# Nanobody Recognition of a Morganella Superinfection Exclusion Protein

The target is a superinfection exclusion protein from Morganella, possibly a single domain of it: MDNEIYRPKLQVWHIPQIPGKAFNVDVESVTEAVKVMETLAAYDQFQYDNNIKPDYSNMNGLNIFNEIDQEYYSWDAECDLFYTDSPKDFLSLLIENNMTEDEFNKNHPAHYDFMRTTSLK

The starting nanobody, numbered sequentially along its chain: QWQLVESGGGLVQAGGSLRLSCTASGFLIKRLPTGWYRQTAGNEREWVAFIFTNNQTAYADSVKGRFTISRDNAKNTVYLQMNSLKPEDTAVYYCAAGRDFNTPDSWGQGTPVTVSS

Co-folded model of the target and the binder:
Amino acid sequence: MDNEIYRPKLQVWHIPQIPGKAFNVDVESVTEAVKVMETLAAYDQFQYDNNIKPDYSNMNGLNIFNEIDQEYYSWDAECDLFYTDSPKDFLSLLIENNMTEDEFNKNHPAHYDFMRTTSLK
Amino acid sequence: QWQLVESGGGLVQAGGSLRLSCTASGFLIKRLPTGWYRQTAGNEREWVAFIFTNNQTAYADSVKGRFTISRDNAKNTVYLQMNSLKPEDTAVYYCAAGRDFNTPDSWGQGTPVTVSS
Repeated sequence: MDNEIYRPKLQVWHIPQIPGKAFNVDVESVTEAVKVMETLAAYDQFQYDNNIKPDYSNMNGLNIFNEIDQEYYSWDAECDLFYTDSPKDFLSLLIENNMTEDEFNKNHPAHYDFMRTTSLK
Repeated sequence: QWQLVESGGGLVQAGGSLRLSCTASGFLIKRLPTGWYRQTAGNEREWVAFIFTNNQTAYADSVKGRFTISRDNAKNTVYLQMNSLKPEDTAVYYCAAGRDFNTPDSWGQGTPVTVSS
């Protein structure tokens, strides 16, 4: 029963034009987050290249929800093998270590349990 | 109450350097995008530099290569290192924090910078 792995809320933020508001997208995994981030950035370039918009200056990242604080913080991943705050680098590190994101989450459950159980305030 | 307090402004010769500081109270600066704006008399505030929660940075074209924004989370402080200053950099510099840069959640009082030729 209690072997269920906690799955935090993850949200991509994407600013198409700095300075400006972020467009937010809820995602189920870091793998999905990277795809969304790359897709949104590529769409900005497509619109510029095809004269749909006059310019762009985008930036994006991934947030993770803290259940105690009820707030989003910048995502990162830490285990005994590595630390990263880059969702794209995380996927590369998984490949280098011959594991999937699901396998990482199963084998390193503590990295997200902190966000469920601890205030960062 | 959220507060931002700037310091480090002053008078400097062209080609010189200044370091501005912005210390937050009432909130953790690492949770919000934070940045610097500047304003000359009779003009709207213009953005200068931002640092995002994931440590990515962005700079206005007029300051790229000369200014560097950084953050010290332990001191709850954001810095703006201004090098190779020009008379055109003369302005009141404001620190601001918030996820919407058009309407930041908090502003500092401003710190004047004068660059003489």

All structures and binding changes here are computed predictions, not measurements.

## Q56→W + R99→H + D100→W + N102→I

Once this variant is adopted, the nanobody is predicted to bind far more loosely. In the starting design, the incumbent, Q56 hydrogen-bonds to the backbone of target N60, and D100 forms a salt bridge with target K21. Tryptophan is much bulkier than either and cannot replace that charge, which may explain why the variant has no reliable pose.

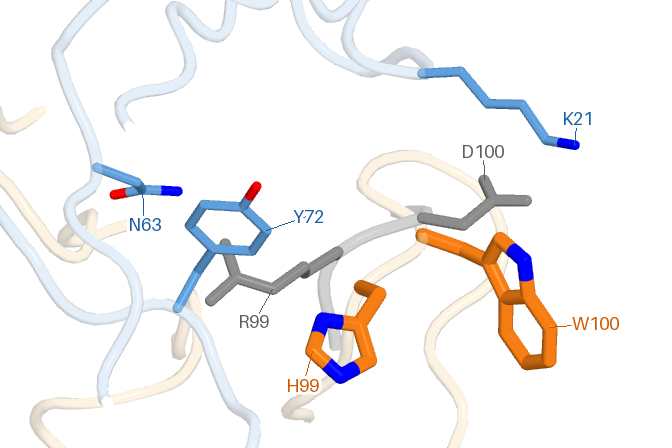
D100→W and R99→H overlaid on the incumbent's pose near target K21, N63 and Y72, with old side chains gray, new ones orange and target residues blue. Here and below, any dashes link polar atoms that lie close in one sampled model; some don't hold up in repeat predictions, and the text doesn't count them.

## F50→Y + T53→I + N55→S + R99→I

Should these mutations be adopted, the target is expected to be held far more weakly. Binder F50 rests on target I18 and P19, while the other three residues only graze the surface. A hydroxyl may suit that nonpolar patch poorly, but the variant cannot be placed well enough to tell.

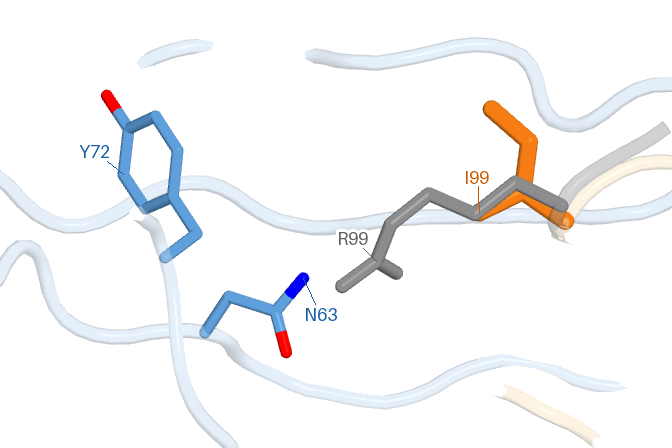
R99→I overlaid on the incumbent's pose near target N63 and Y72.

## F52→W + T53→V + N54→A + A58→F

For this binder, the combination greatly hinders predicted binding. Binder F52 nestles among target W13, I15, I18 and M59, and binder A58 also meets I18. Larger side chains may crowd this cluster, while alanine cannot make N54's hydrogen bond to the target N60 backbone. No dependable pose emerges.

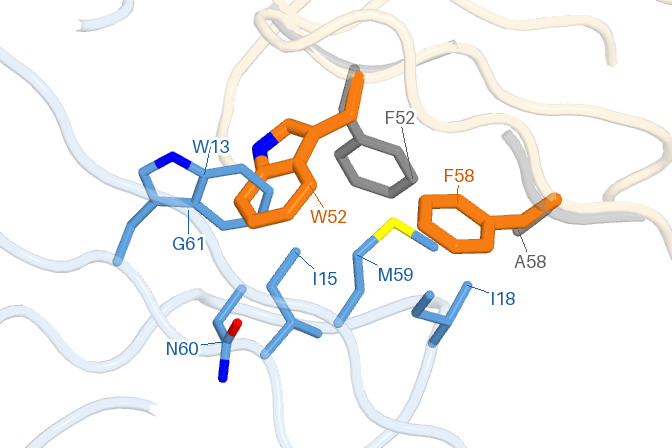
F52→W and A58→F overlaid on the incumbent's pose near target W13, I15, I18 and M59.

## L28→T + N54→S + D100→E + F101→W

The computed verdict on this variant is detrimental. Serine shortens the binder's reach toward target N60, glutamate lengthens it toward target K21, and tryptophan enlarges the ring beside target I15. Similar chemistry may not make up for altered geometry, although the new contacts are uncertain.

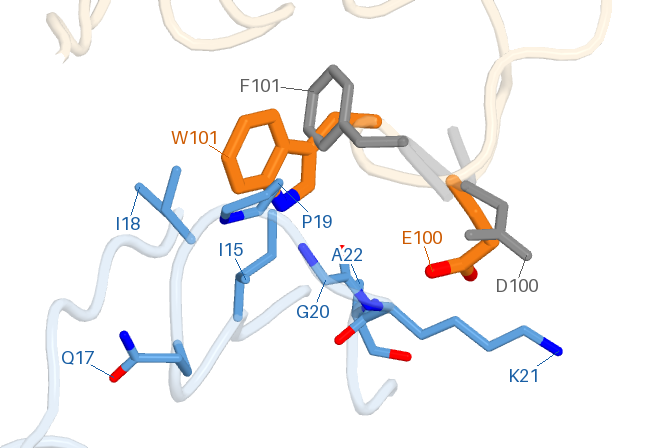
F101→W and D100→E overlaid on the incumbent's pose near target I15, P19 and K21.

## F50→Y + Q56→M

Predicted affinity following this pair turns out far lower. Methionine could still lie against target M59 but lacks the amide that bonds to target N60. Tyrosine again brings polarity toward target I18 and P19. Without a trustworthy pose, either could be responsible.

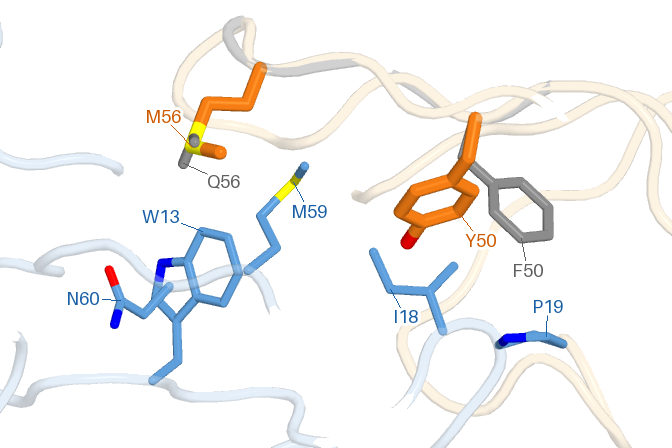
Q56→M and F50→Y overlaid on the incumbent's pose near target I18, P19, M59 and N60.

## N54→H + N55→H + R99→D + F101→S

When these mutations are applied, modelled contact with the target weakens. The binder gives up the amide that bonds to target N60 and the ring that covers target I15, and reverses a charge near target Y72. Any of these might matter, since the variant's placement is unresolved.

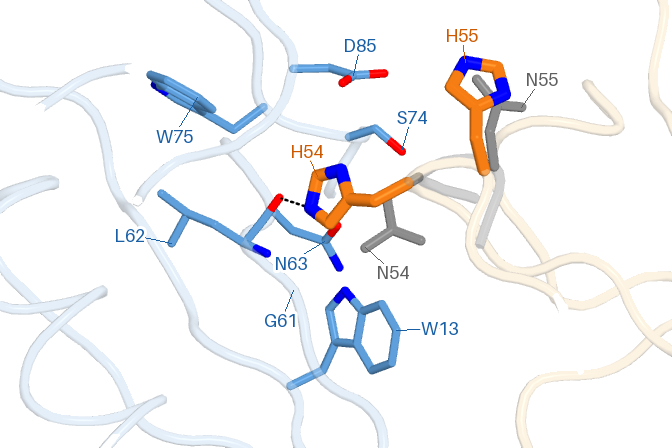
N54→H and N55→H near target W13, N63, S74 and D85.

## L28→T + T53→S

Once this pair is adopted, the nanobody is expected to bind more loosely. Binder L28 has no lasting target contact, and T53 merely brushes target S74. The variant has no reliable pose, and the contacts do not explain the loss.

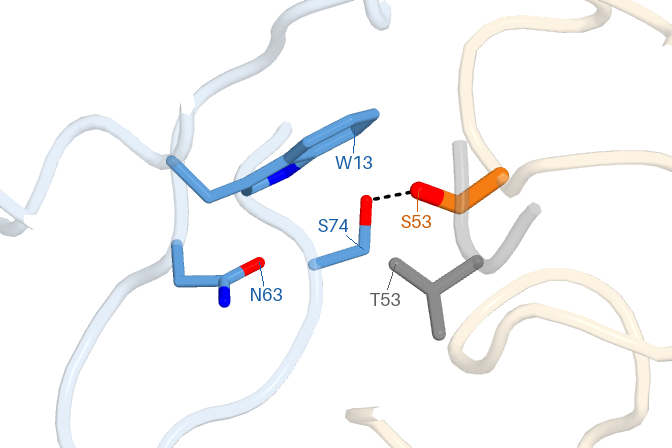
T53→S near target W13, N63 and S74.

## L28→V + F50→V + Q56→F + F101→H

Should this variant be adopted, the predicted hold on the target will be far weaker. Valine offers target I18 and P19 less surface, histidine brings polarity to target I15, and phenylalanine cannot hydrogen-bond to target N60. These costs are inferred, as the new arrangement is uncertain.

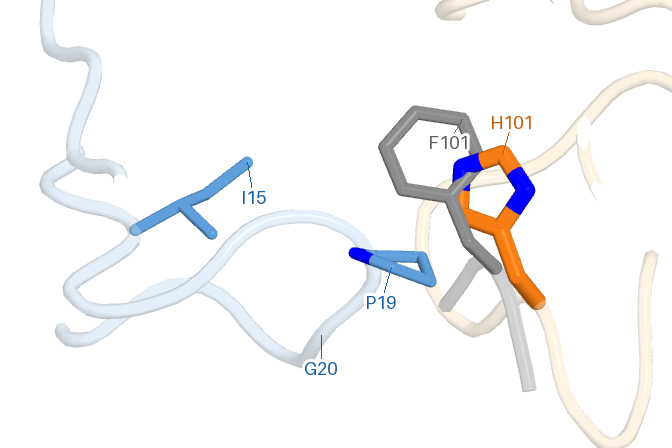
F101→H overlaid on the incumbent's pose near target I15, P19 and G20.

## L28→M + R31→K + Q56→Y + R99→Y

For this binder, the set severely hinders modelled binding. Binder R31 pairs with target E71 and leans on target Y73; lysine keeps the charge but not the flat guanidinium group. The amide at binder position 56 also disappears, and no credible pose separates these possible causes.

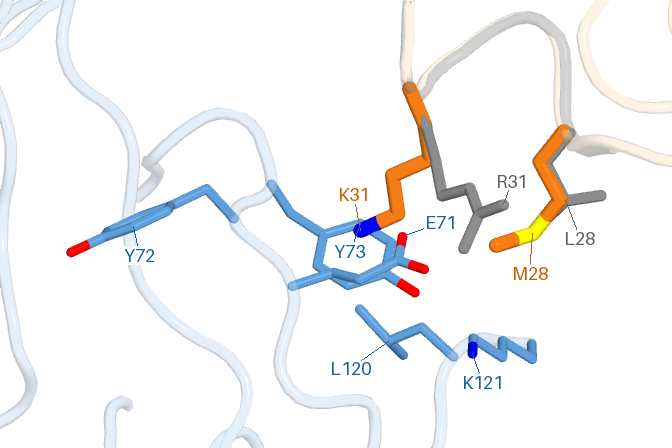
R31→K and L28→M overlaid on the incumbent's pose near target E71, Y73 and L120.

## A58→L + D100→E + F101→S + N102→Q

The prediction for this variant is strongly detrimental. Leucine may be too large where alanine meets target I18, and serine removes the aromatic surface against target I15. The new contacts cannot be assigned.

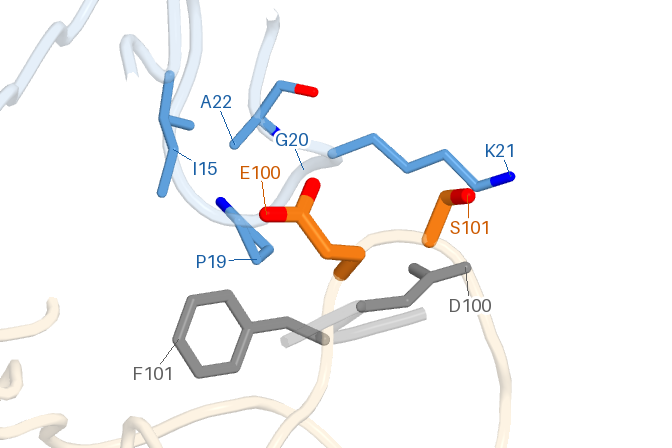
D100→E and F101→S overlaid on the incumbent's pose near target I15, P19 and K21.

## R31→G + R99→F

Computed affinity following these mutations turns out much lower. Glycine leaves no side chain to meet target E71 or Y73 and may loosen the CDR1 loop, while phenylalanine removes a charge near target Y72. No convincing pose results, and the starting design remains the incumbent.

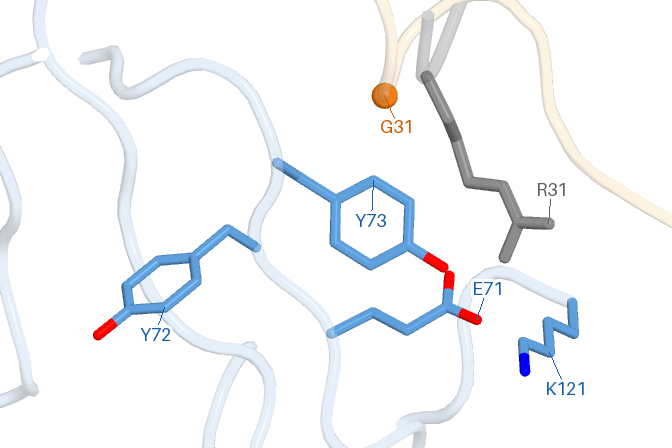
R31→G near target E71, Y72 and Y73.

## K30→R + R31→V

When this pair is applied, contact with the target is predicted to strengthen. Where K30 has no steady partner, R30 lies against target Y73 and L120 and hydrogen-bonds to the latter's backbone. V31 still touches Y73 but forfeits the salt bridge to target E71. Binder A58 also leaves target I18, and binder D100 loses its bridge to target K21.

The new arginine contacts plausibly outweigh these losses, though neither mutation is tested alone. This variant becomes the incumbent.

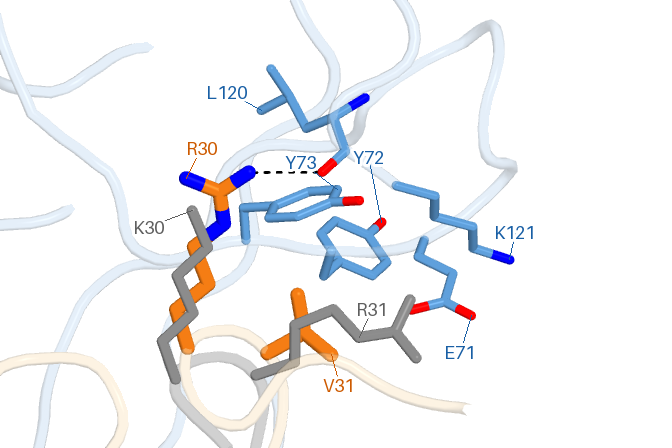
R31→V and K30→R near target E71, Y73 and L120.

## V31→R + T53→S + N55→R + N102→E

Once this variant is adopted, the nanobody is predicted to bind more tightly. The pose shifts, and the restored R31 takes a different role: it lies against target Y73, F114 and L120, forms a salt bridge with target D76, and hydrogen-bonds with target S74, partly backbone to backbone. Binder S53 also bonds to S74, R55 pairs with target D85, and E102 grazes target K21.

Elsewhere, binder R30 trades its bond to target L120 for a bridge to D76, L32 meets target Y73, and R99 pairs with target E71, while F52 leaves target I15 and I18. Matching arginines to acidic residues probably contributes to the gain. All four mutations carry forward.

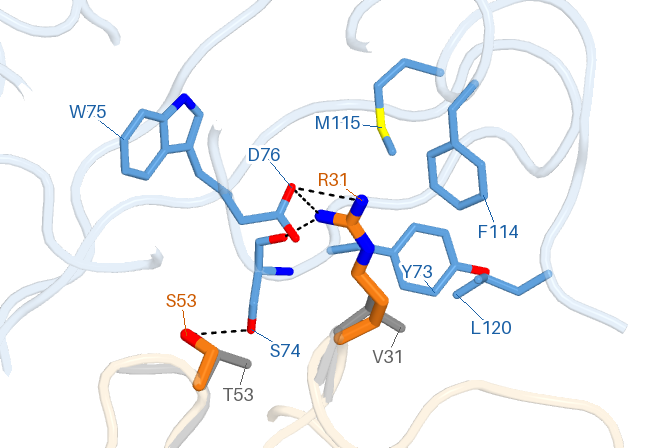
V31→R and T53→S near target Y73, S74, D76 and F114, with the old binder overlaid on the new pose.

## R30→K + S53→T + T57→S + E102→G

Should these mutations be adopted, the target is expected to be held far more weakly. K30 fails to keep the bridge to target D76, suggesting that arginine's reach and shape matter beyond its charge. G102 loses a light touch on target K21, and binder R31 drops one bond to the target S74 backbone. Binder positions 53 and 57 keep their contacts, and A58 regains target I18. The incumbent stands.

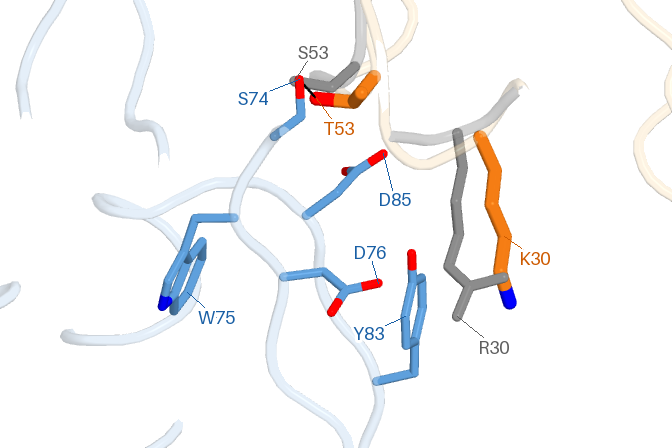
S53→T and R30→K near target S74, D76 and D85.

## N54→S + Q56→N

For this binder, the pair helps predicted binding. In the incumbent, N54 simply rests against target D85, whereas S54 hydrogen-bonds to it through both backbone and side chain. N56 preserves the contacts with target M59 and the N60 backbone. Binder S53 settles against D85, and R55 moves its salt bridge to target D89.

The shorter side chains may let CDR2 fit this acidic patch better. N54→S also appears in an earlier unfavorable variant, so its value may depend on the pose and accompanying mutations. Both changes join the incumbent.

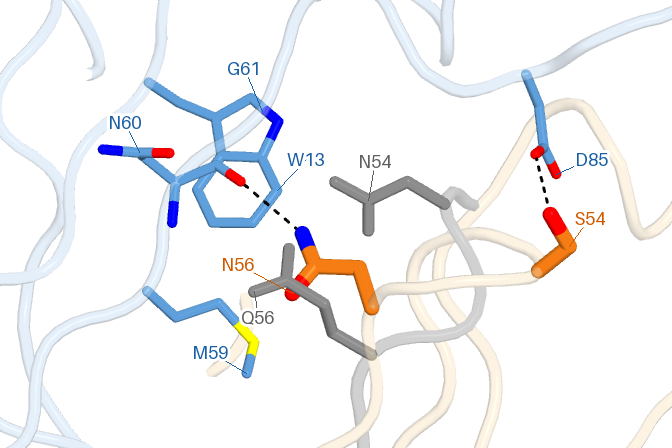
Q56→N and N54→S near target M59, N60 and D85.

## P33→T + R55→N + N56→Q + E102→L

The computed verdict here is strongly detrimental. Neutral N55 cannot keep the salt bridge to target D89, and binder S54 loses its bonds to target D85. L102 retains target G20 but not K21, T33 loses a slight contact with target S74, and Q56 behaves like N56. Binder R31 and S53 gain contacts with target L120 and S74, respectively, apparently too little to offset the disruption at the acidic patch.

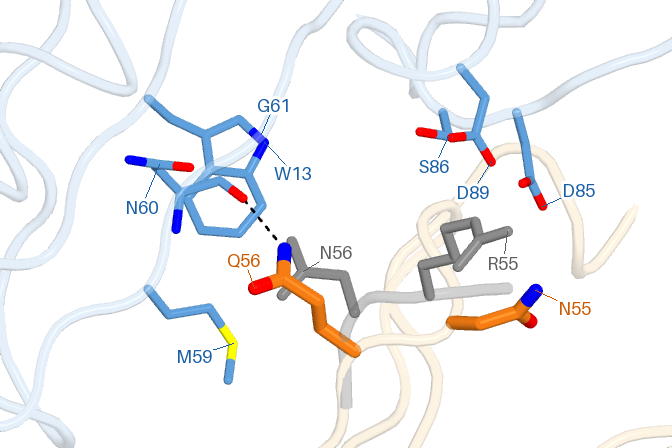
N56→Q and R55→N near target M59, N60, D85 and D89.

## L28→T + S53→T + R55→N + F101→W

Predicted affinity following this set turns out far lower. The charge facing target D89 is again removed, and tryptophan may fit poorly where F101 now covers target I18 and P19. No reliable pose is available to confirm either explanation.

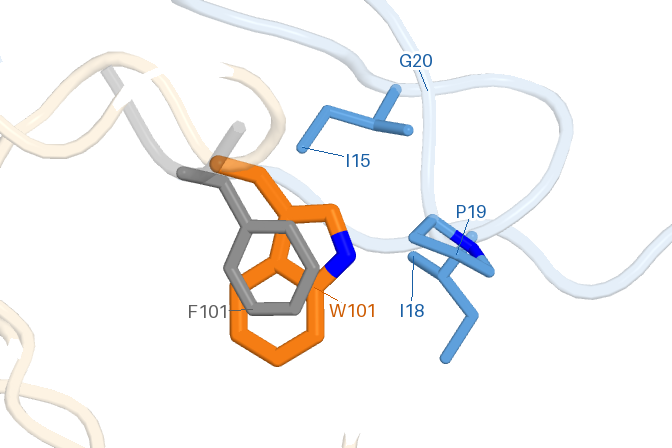
F101→W near target I15, I18, P19 and G20.

## The final design and what the target favors

The best design carries K30→R + T53→S + N54→S + N55→R + Q56→N + N102→E: QWQLVESGGGLVQAGGSLRLSCTASGFLIRRLPTGWYRQTAGNEREWVAFIFSSRNTAYADSVKGRFTISRDNAKNTVYLQMNSLKPEDTAVYYCAAGRDFETPDSWGQGTPVTVSS

It is predicted to bind far better than the start, with moderate confidence in its interface.

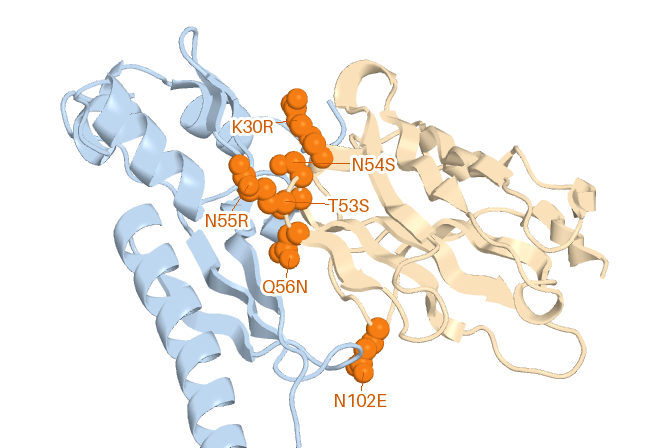
The final complex, with the target pale blue, the binder pale orange and side chains that differ from the start as orange spheres.

The predictions favor arginines facing the target's aspartates: binder R30 and R31 at D76, R55 at D89, and framework R71 at D85. R31 also engages target Y73, S74 and F114. In CDR2, they favor small serines at 53 and 54 beside target D85, and an amide at 56 for the target N60 backbone. Aromatic residues cover the nonpolar surface, with binder F52 on target W13 and M59, and binder W47 and F101 on target I18 and P19. In CDR3, R99 lies along target E71 to Y73, and E102 against target G20 and K21.

The predictions disfavor variants that return binder position 30 to lysine, remove the charge at 55, abandon the amide at 56, or replace the phenylalanines at 50, 52 or 101. Because every mutation is tested in company, these preferences describe combinations more securely than single residues.